A minibinder against the response regulator PhoP

The binder covered a largely hydrophobic helical face of its target, together with a neighboring loop and the start of another helix. The target was the alkaline phosphatase synthesis transcriptional regulatory protein PhoP from Planctomycetota, possibly a single domain of it. Every structure here was predicted, and every verdict on binding was computed from those structures rather than measured.

Target sequence: MIHKMPNSSKKLVPPSENGIALLIVEDTEAIVFLLSHFLSGFCDDIAIARNGLEAVQKVVEATESATPFDVVLMDLQMPVMSGLQAAKELRSRGIDVPLVAMTAGAMEARECRKAGFDAYVAKPFDRRELIGIVKRWSGMLKDQ

Starting binder, 64 residues: MKVEEIPPPGGKILYVVQDGDKYSPLLAPKSDSKEQVIEKIRQKLKDDPDDESIKFLLSYVKNQ

Predicted starting complex, target first:
Amino acid sequence: MIHKMPNSSKKLVPPSENGIALLIVEDTEAIVFLLSHFLSGFCDDIAIARNGLEAVQKVVEATESATPFDVVLMDLQMPVMSGLQAAKELRSRGIDVPLVAMTAGAMEARECRKAGFDAYVAKPFDRRELIGIVKRWSGMLKDQ
Amino acid sequence: MKVEEIPPPGGKILYVVQDGDKYSPLLAPKSDSKEQVIEKIRQKLKDDPDDESIKFLLSYVKNQ
């Protein structure tokens, strides 16, 4: 149990009505805020990574600390390490966290699936589709 | 199409263009002048000249 009184206004962890730990991997701050706006009423724990390398580091750390992410939203076009490379790296480490690709348009489903992505959403985001995919792949909806 | 302005933390405004169920964002500091926001939009339009959401946002901000 850790009680820290930081400068933030967060006092206590909310009741277990939330459950979803989400990682957003995106270097564009506007998109991070949009996604957070869409998902904050649904996901209590939203973490941010700015590139594929950071994403791999955060997922590995969370998995090793027994606090794994339930789902990762990952942009494909990022500096340093692409989303396709990050997905391949995670899968090569035996990490099976649900990965949802965020694409700029053209259908890339075959390449995403080969890299280890489970699903994709296109930009500009459809709010209902995004929430539905997050719910499906976070373990709330256990369809195939 | 319509535009929504959302104030995320940190003294910023998130402009969100809604086209049916699709959403396109642009972030700018609250301290930006109208002209500075227009310039950011014009830069985005240079990268994607056919983006109707960016064009709509430009018109919206110009009419403020």

The binder met the target mainly through three strands. Its I6, P8, L14, V16, P25 and L27 lay along the target helix from E29 to F38, and its K12 formed a salt bridge with target E29. Binder residues 21 to 23 met the target stretch from P124 to R127. Each candidate was made from the template, meaning the best design so far. Mutations always refer to the binder.

The first candidate carried L26→F, which appeared in the model to enhance binding. Both leucine and phenylalanine at this third-strand position only grazed target A30, so the contacts did not explain the gain. F26 entered the template.

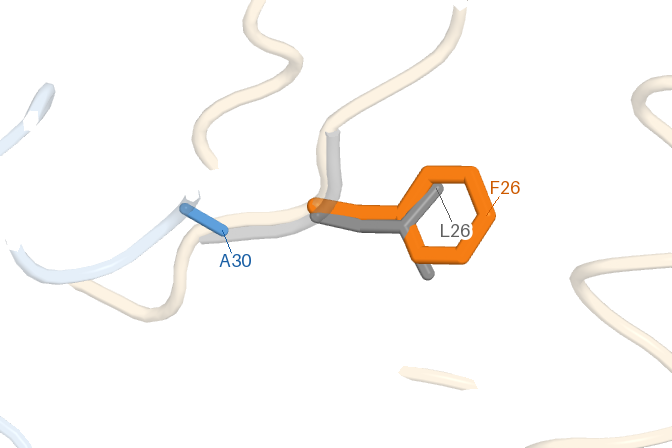
L26→F beside target A30, with the old side chain gray, the new one orange and target residues blue. These views use one predicted model apiece and draw its polar contacts as dashes; the text counts only contacts that most of the models share.

Together, P8→A, D21→T, I41→V and D47→K made the binder superior to the template in predicted binding. Loop residue D21 had placed a negative charge near target D126, whereas threonine hydrogen-bonded to that aspartate, plausibly turning repulsion into attraction. A8 kept the proline's contact with target F33, and binder P9 now joined it. Positions 41 and 47, in the first helix, had no lasting contact with the target. All four mutations were kept, with the credit undivided.

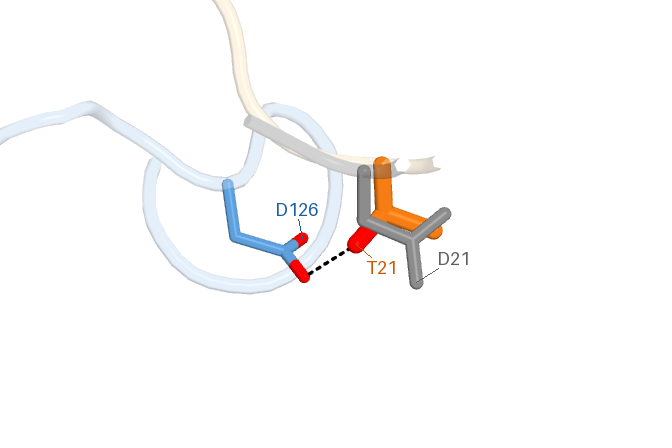
D21→T next to target D126.

The pair V16→E and S24→M was expected to weaken binding greatly. V16, on the second strand, had rested on target L34. Glutamate still touched L34 and added a hydrogen bond to H37, but holding a carboxylate against leucine probably cost more than that bond repaid. M24 also lost the serine's faint contact with target P124. The template stayed as it was.

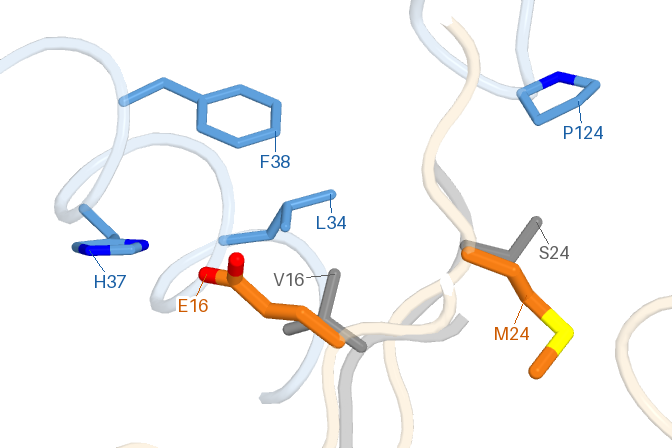
V16→E and S24→M with target L34, H37, F38 and P124.

The candidate with A8→Y and Y23→L showed a large loss in computed affinity. It could not be placed reliably on the target, so any explanation rests on the template's contacts. There, Y23 lay against target L34, F38 and R127 while its backbone hydrogen-bonded to F125. Leucine may have covered that surface poorly, or tyrosine at position 8 may have crowded target F33. Neither was kept.

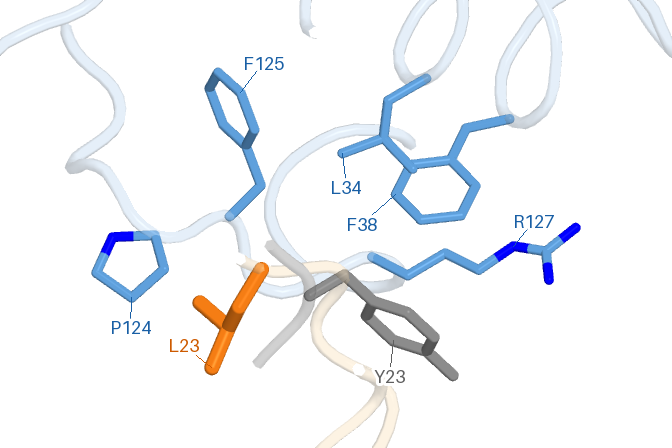
Y23→L laid onto the earlier design's pose, with target L34, F38, P124, F125 and R127.

For P25→V with F26→L, the prediction was a severe impairment, with no trustworthy bound arrangement. P25 had nestled against target A30, I31 and L34. Valine is also hydrophobic, but lacks the ring that restrains proline's backbone, so shape may have mattered. The other mutation undid the earlier gain at position 26, which prevented blaming valine alone. Both were dropped.

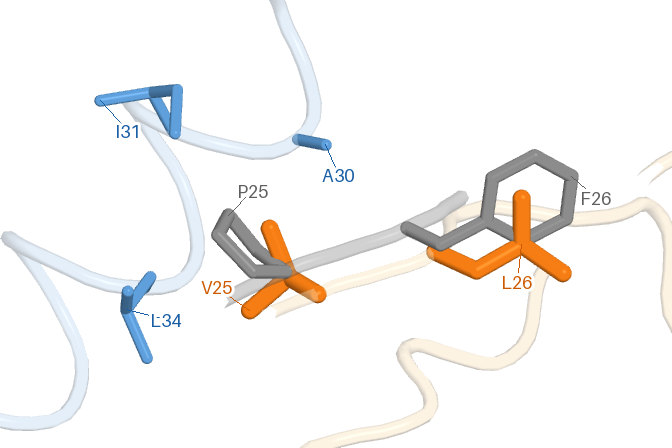
P25→V and F26→L near target A30, I31 and L34.

Once A8→V and P9→I were in the sequence, predicted affinity was much lower, and the binder's placement was uncertain. Alanine and proline had both sat against target F33, where the first strand runs into a loop. Larger, branched side chains may have fitted badly against the ring or reshaped the loop. The template kept A8 and P9.

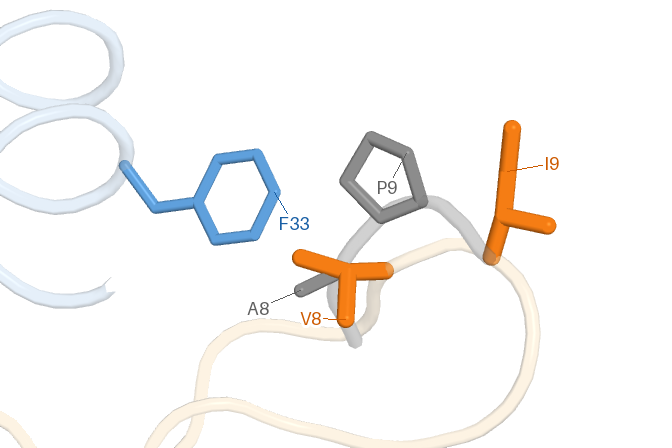
P9→I and A8→V laid onto the earlier design's pose, beside target F33.

Modeled next were K12→R and L14→E, which appeared to impair binding heavily and left no dependable complex. Arginine could in principle have preserved the salt bridge from K12 to target E29. Glutamate was the likelier culprit, since it put a charge where L14 had covered the nonpolar target residues A30 and F33. The pair was discarded.

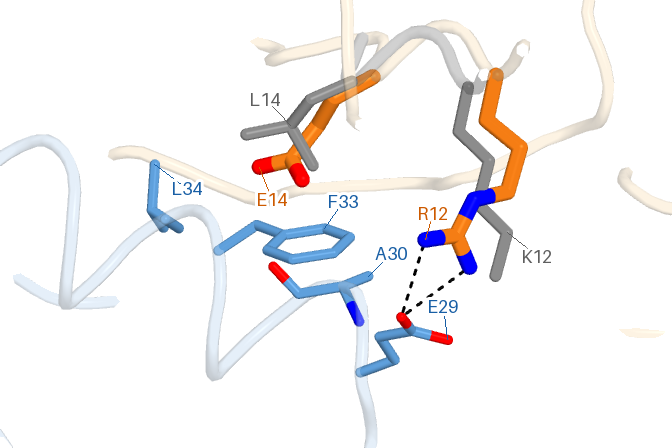
L14→E and K12→R with target E29, A30, F33 and L34.

With T21→D and P25→R, the binder was predicted to be far inferior to the template, and its position was unresolved. Aspartate restored the negative charge near target D126, while arginine brought a long, charged side chain to the proline's hydrophobic seat on A30, I31 and L34. Both could have hurt, and neither went forward.

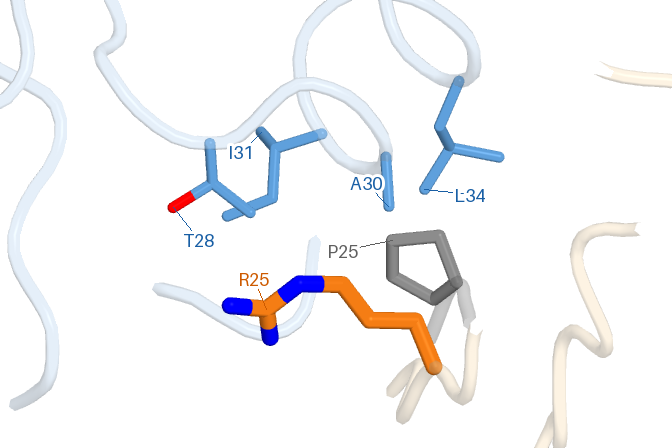
P25→R among target T28, A30, I31 and L34.

The combination of T21→D, R42→K, D48→N and Y60→F was expected to weaken binding. D21 made a backbone hydrogen bond with target R127, but gave up the threonine's bond to D126 and set like charges close together. The other three positions had no steady contact with the target before or after, which pointed to position 21 without proving it responsible. The template was unchanged.

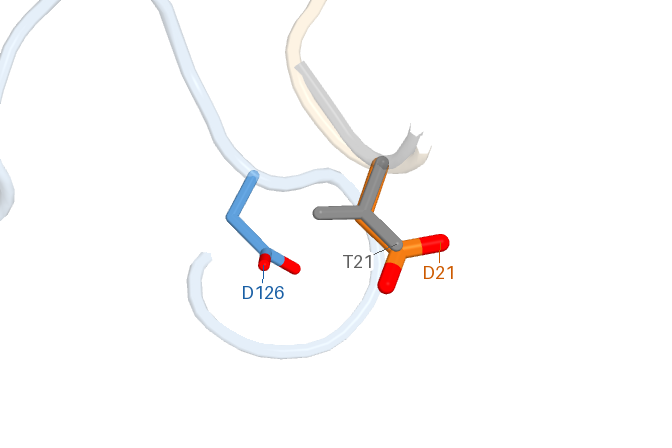
T21→D next to target D126.

A candidate bearing V16→T, T21→S, Y23→A and P25→K suffered a steep loss in computed affinity and yielded no convincing pose. Binder V16, Y23 and P25 had all touched target L34, and their replacements were more polar, much smaller and charged, respectively. That probably dismantled the hydrophobic center of the interface, even if serine could still bond to target D126. None was retained.

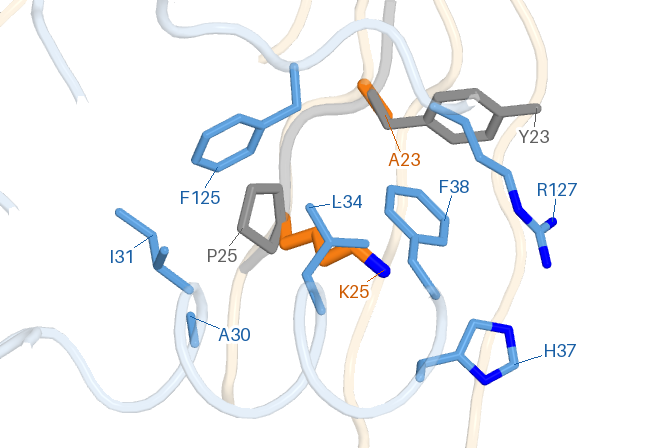
P25→K and Y23→A laid onto the earlier design's pose, with target A30, I31, L34, H37, F38, F125 and R127.

For S24→T with I54→M, the model indicated a probable improvement. Threonine, like serine, only brushed target P124, and position 54 in the second helix stayed out of the interface. The contacts offered no explanation, although threonine's preference for strands may have steadied the binder. Both mutations joined the template.

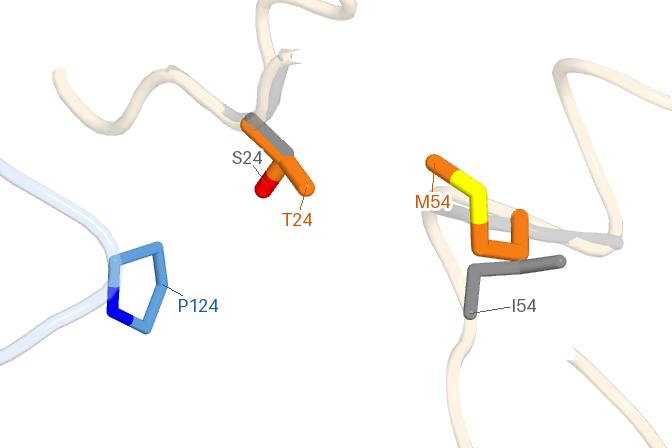
S24→T and I54→M, with target P124.

With D48→E in place, predicted affinity was essentially unchanged. This loop position made no regular contact with the target as either residue, and the charge was conserved. The template kept D48.

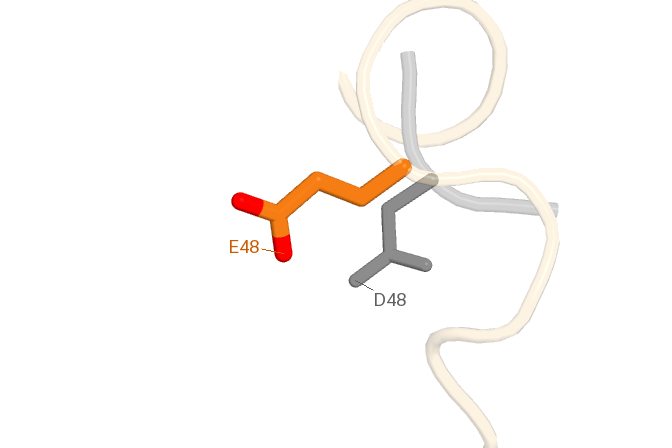
D48→E, with no target residue close enough to draw.

Modeled together, I6→L, Y23→K, F26→L and E39→A appeared to damage binding badly, and no reliable pose emerged. Lysine removed the aromatic ring lying on target L34 and F38 and brought a positive charge toward R127, making it the main suspect. However, the favorable F26 was lost too, I6 had touched target H37, and E39, though outside the interface, could have affected the first helix. The set was rejected.

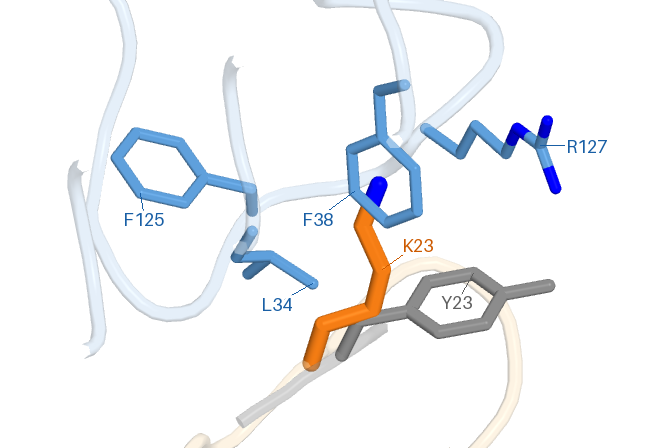
Y23→K laid onto the earlier design's pose, with target L34, F38, F125 and R127.

In predicted binding, I6→Y and T24→N left the binder far below the template. Tyrosine still lay on target H37, and asparagine made fuller contact with P124 than threonine had, so lost contacts were not the explanation. Both mutations removed β-branched residues from strands, which might have loosened the sheet. Neither was adopted.

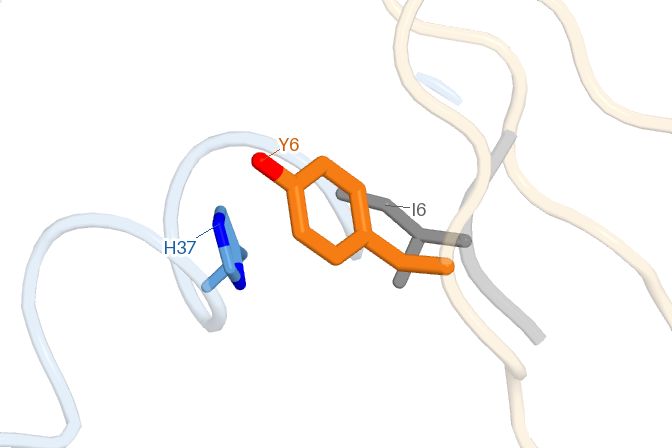
I6→Y beside target H37.

The pair I6→M and Y23→F was expected to reduce binding. Methionine still touched target H37, and phenylalanine retained the packing against L34, F38 and R127 and the backbone bond to F125. The missing hydroxyl or methionine's flexibility might have mattered, but the contacts could not say. The template stood.

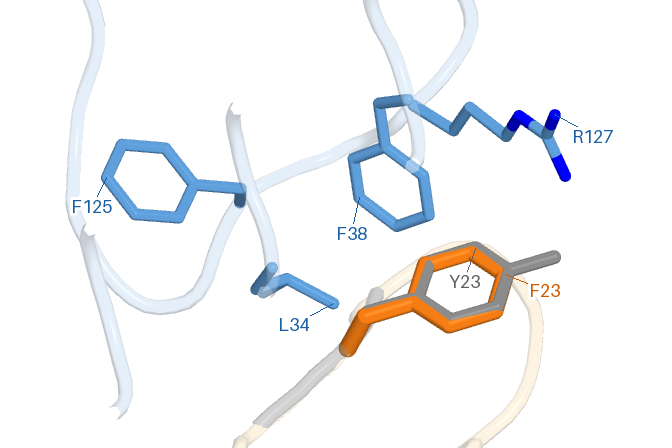
Y23→F with target L34, F38, F125 and R127.

The candidate with I6→L and D48→E showed no appreciable change in computed affinity. Leucine rested on target H37 as isoleucine had, and E48 remained away from the target. Since D48→E had been neutral alone, leucine seemed an acceptable substitute, and β-branching was evidently not essential at position 6. The template was left unaltered.

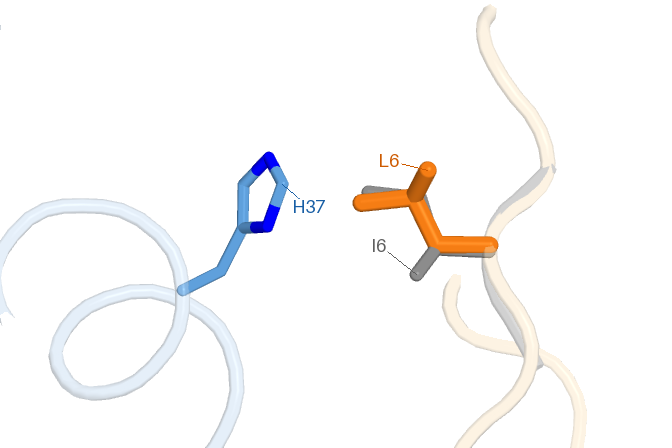
I6→L beside target H37.

For D19→V with Q43→E, the prediction was an improvement. Neither position, in the second strand and first helix respectively, held a steady contact with the target, but binder K22 now lay against target D126. Removing the nearby D19 may have freed that lysine, although the two mutations were not separated. Both were kept.

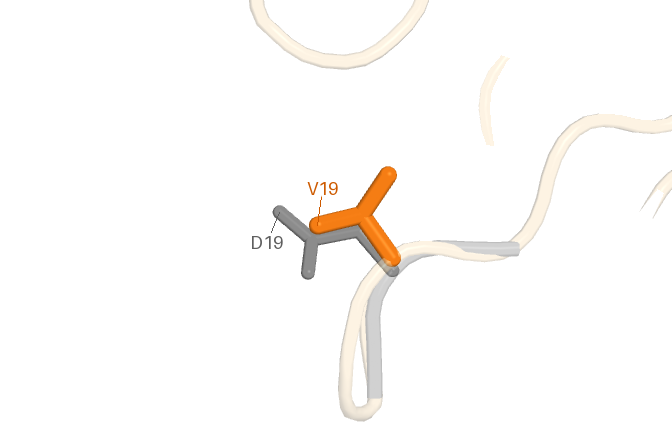
D19→V, with no target residue close enough to draw.

That candidate was the best overall, with a confidently modeled interface and far better predicted binding than the start. It carried P8→A, D19→V, D21→T, S24→T, L26→F, I41→V, Q43→E, D47→K and I54→M.

Final binder: MKVEEIPAPGGKILYVVQVGTKYTPFLAPKSDSKEQVIEKVREKLKKDPDDESMKFLLSYVKNQ

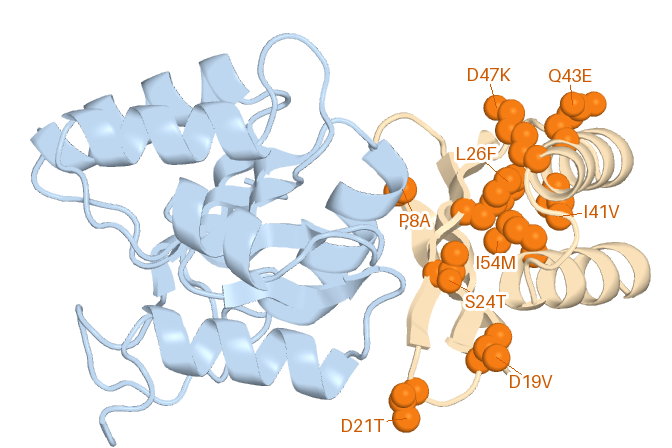
The final complex, with the target pale blue, the binder pale orange and side chains that differ from the start as orange spheres.

Against this target, the predictions favored nonpolar side chains along the helix: binder L14, V16, P25 and L27 over target A30, I31, F33 and L34, compact A8 and P9 against F33, and isoleucine or leucine at position 6 against H37. Binder Y23 held the other side, lying on target F38 and R127 and bonding to the F125 backbone. At the acidic edges, the favored design paired binder K12 with target E29, and binder T21 and K22 with target D126. Phenylalanine was preferred to leucine at binder position 26, despite minimal contact.

The predictions disfavored designs with charges at binder positions 14, 16, 23 or 25, an acid at 21, bulky residues at 8, or any tested replacement for P25 or Y23. Most of those mutations came in groups, so the evidence for this overall pattern is firmer than for any single substitution.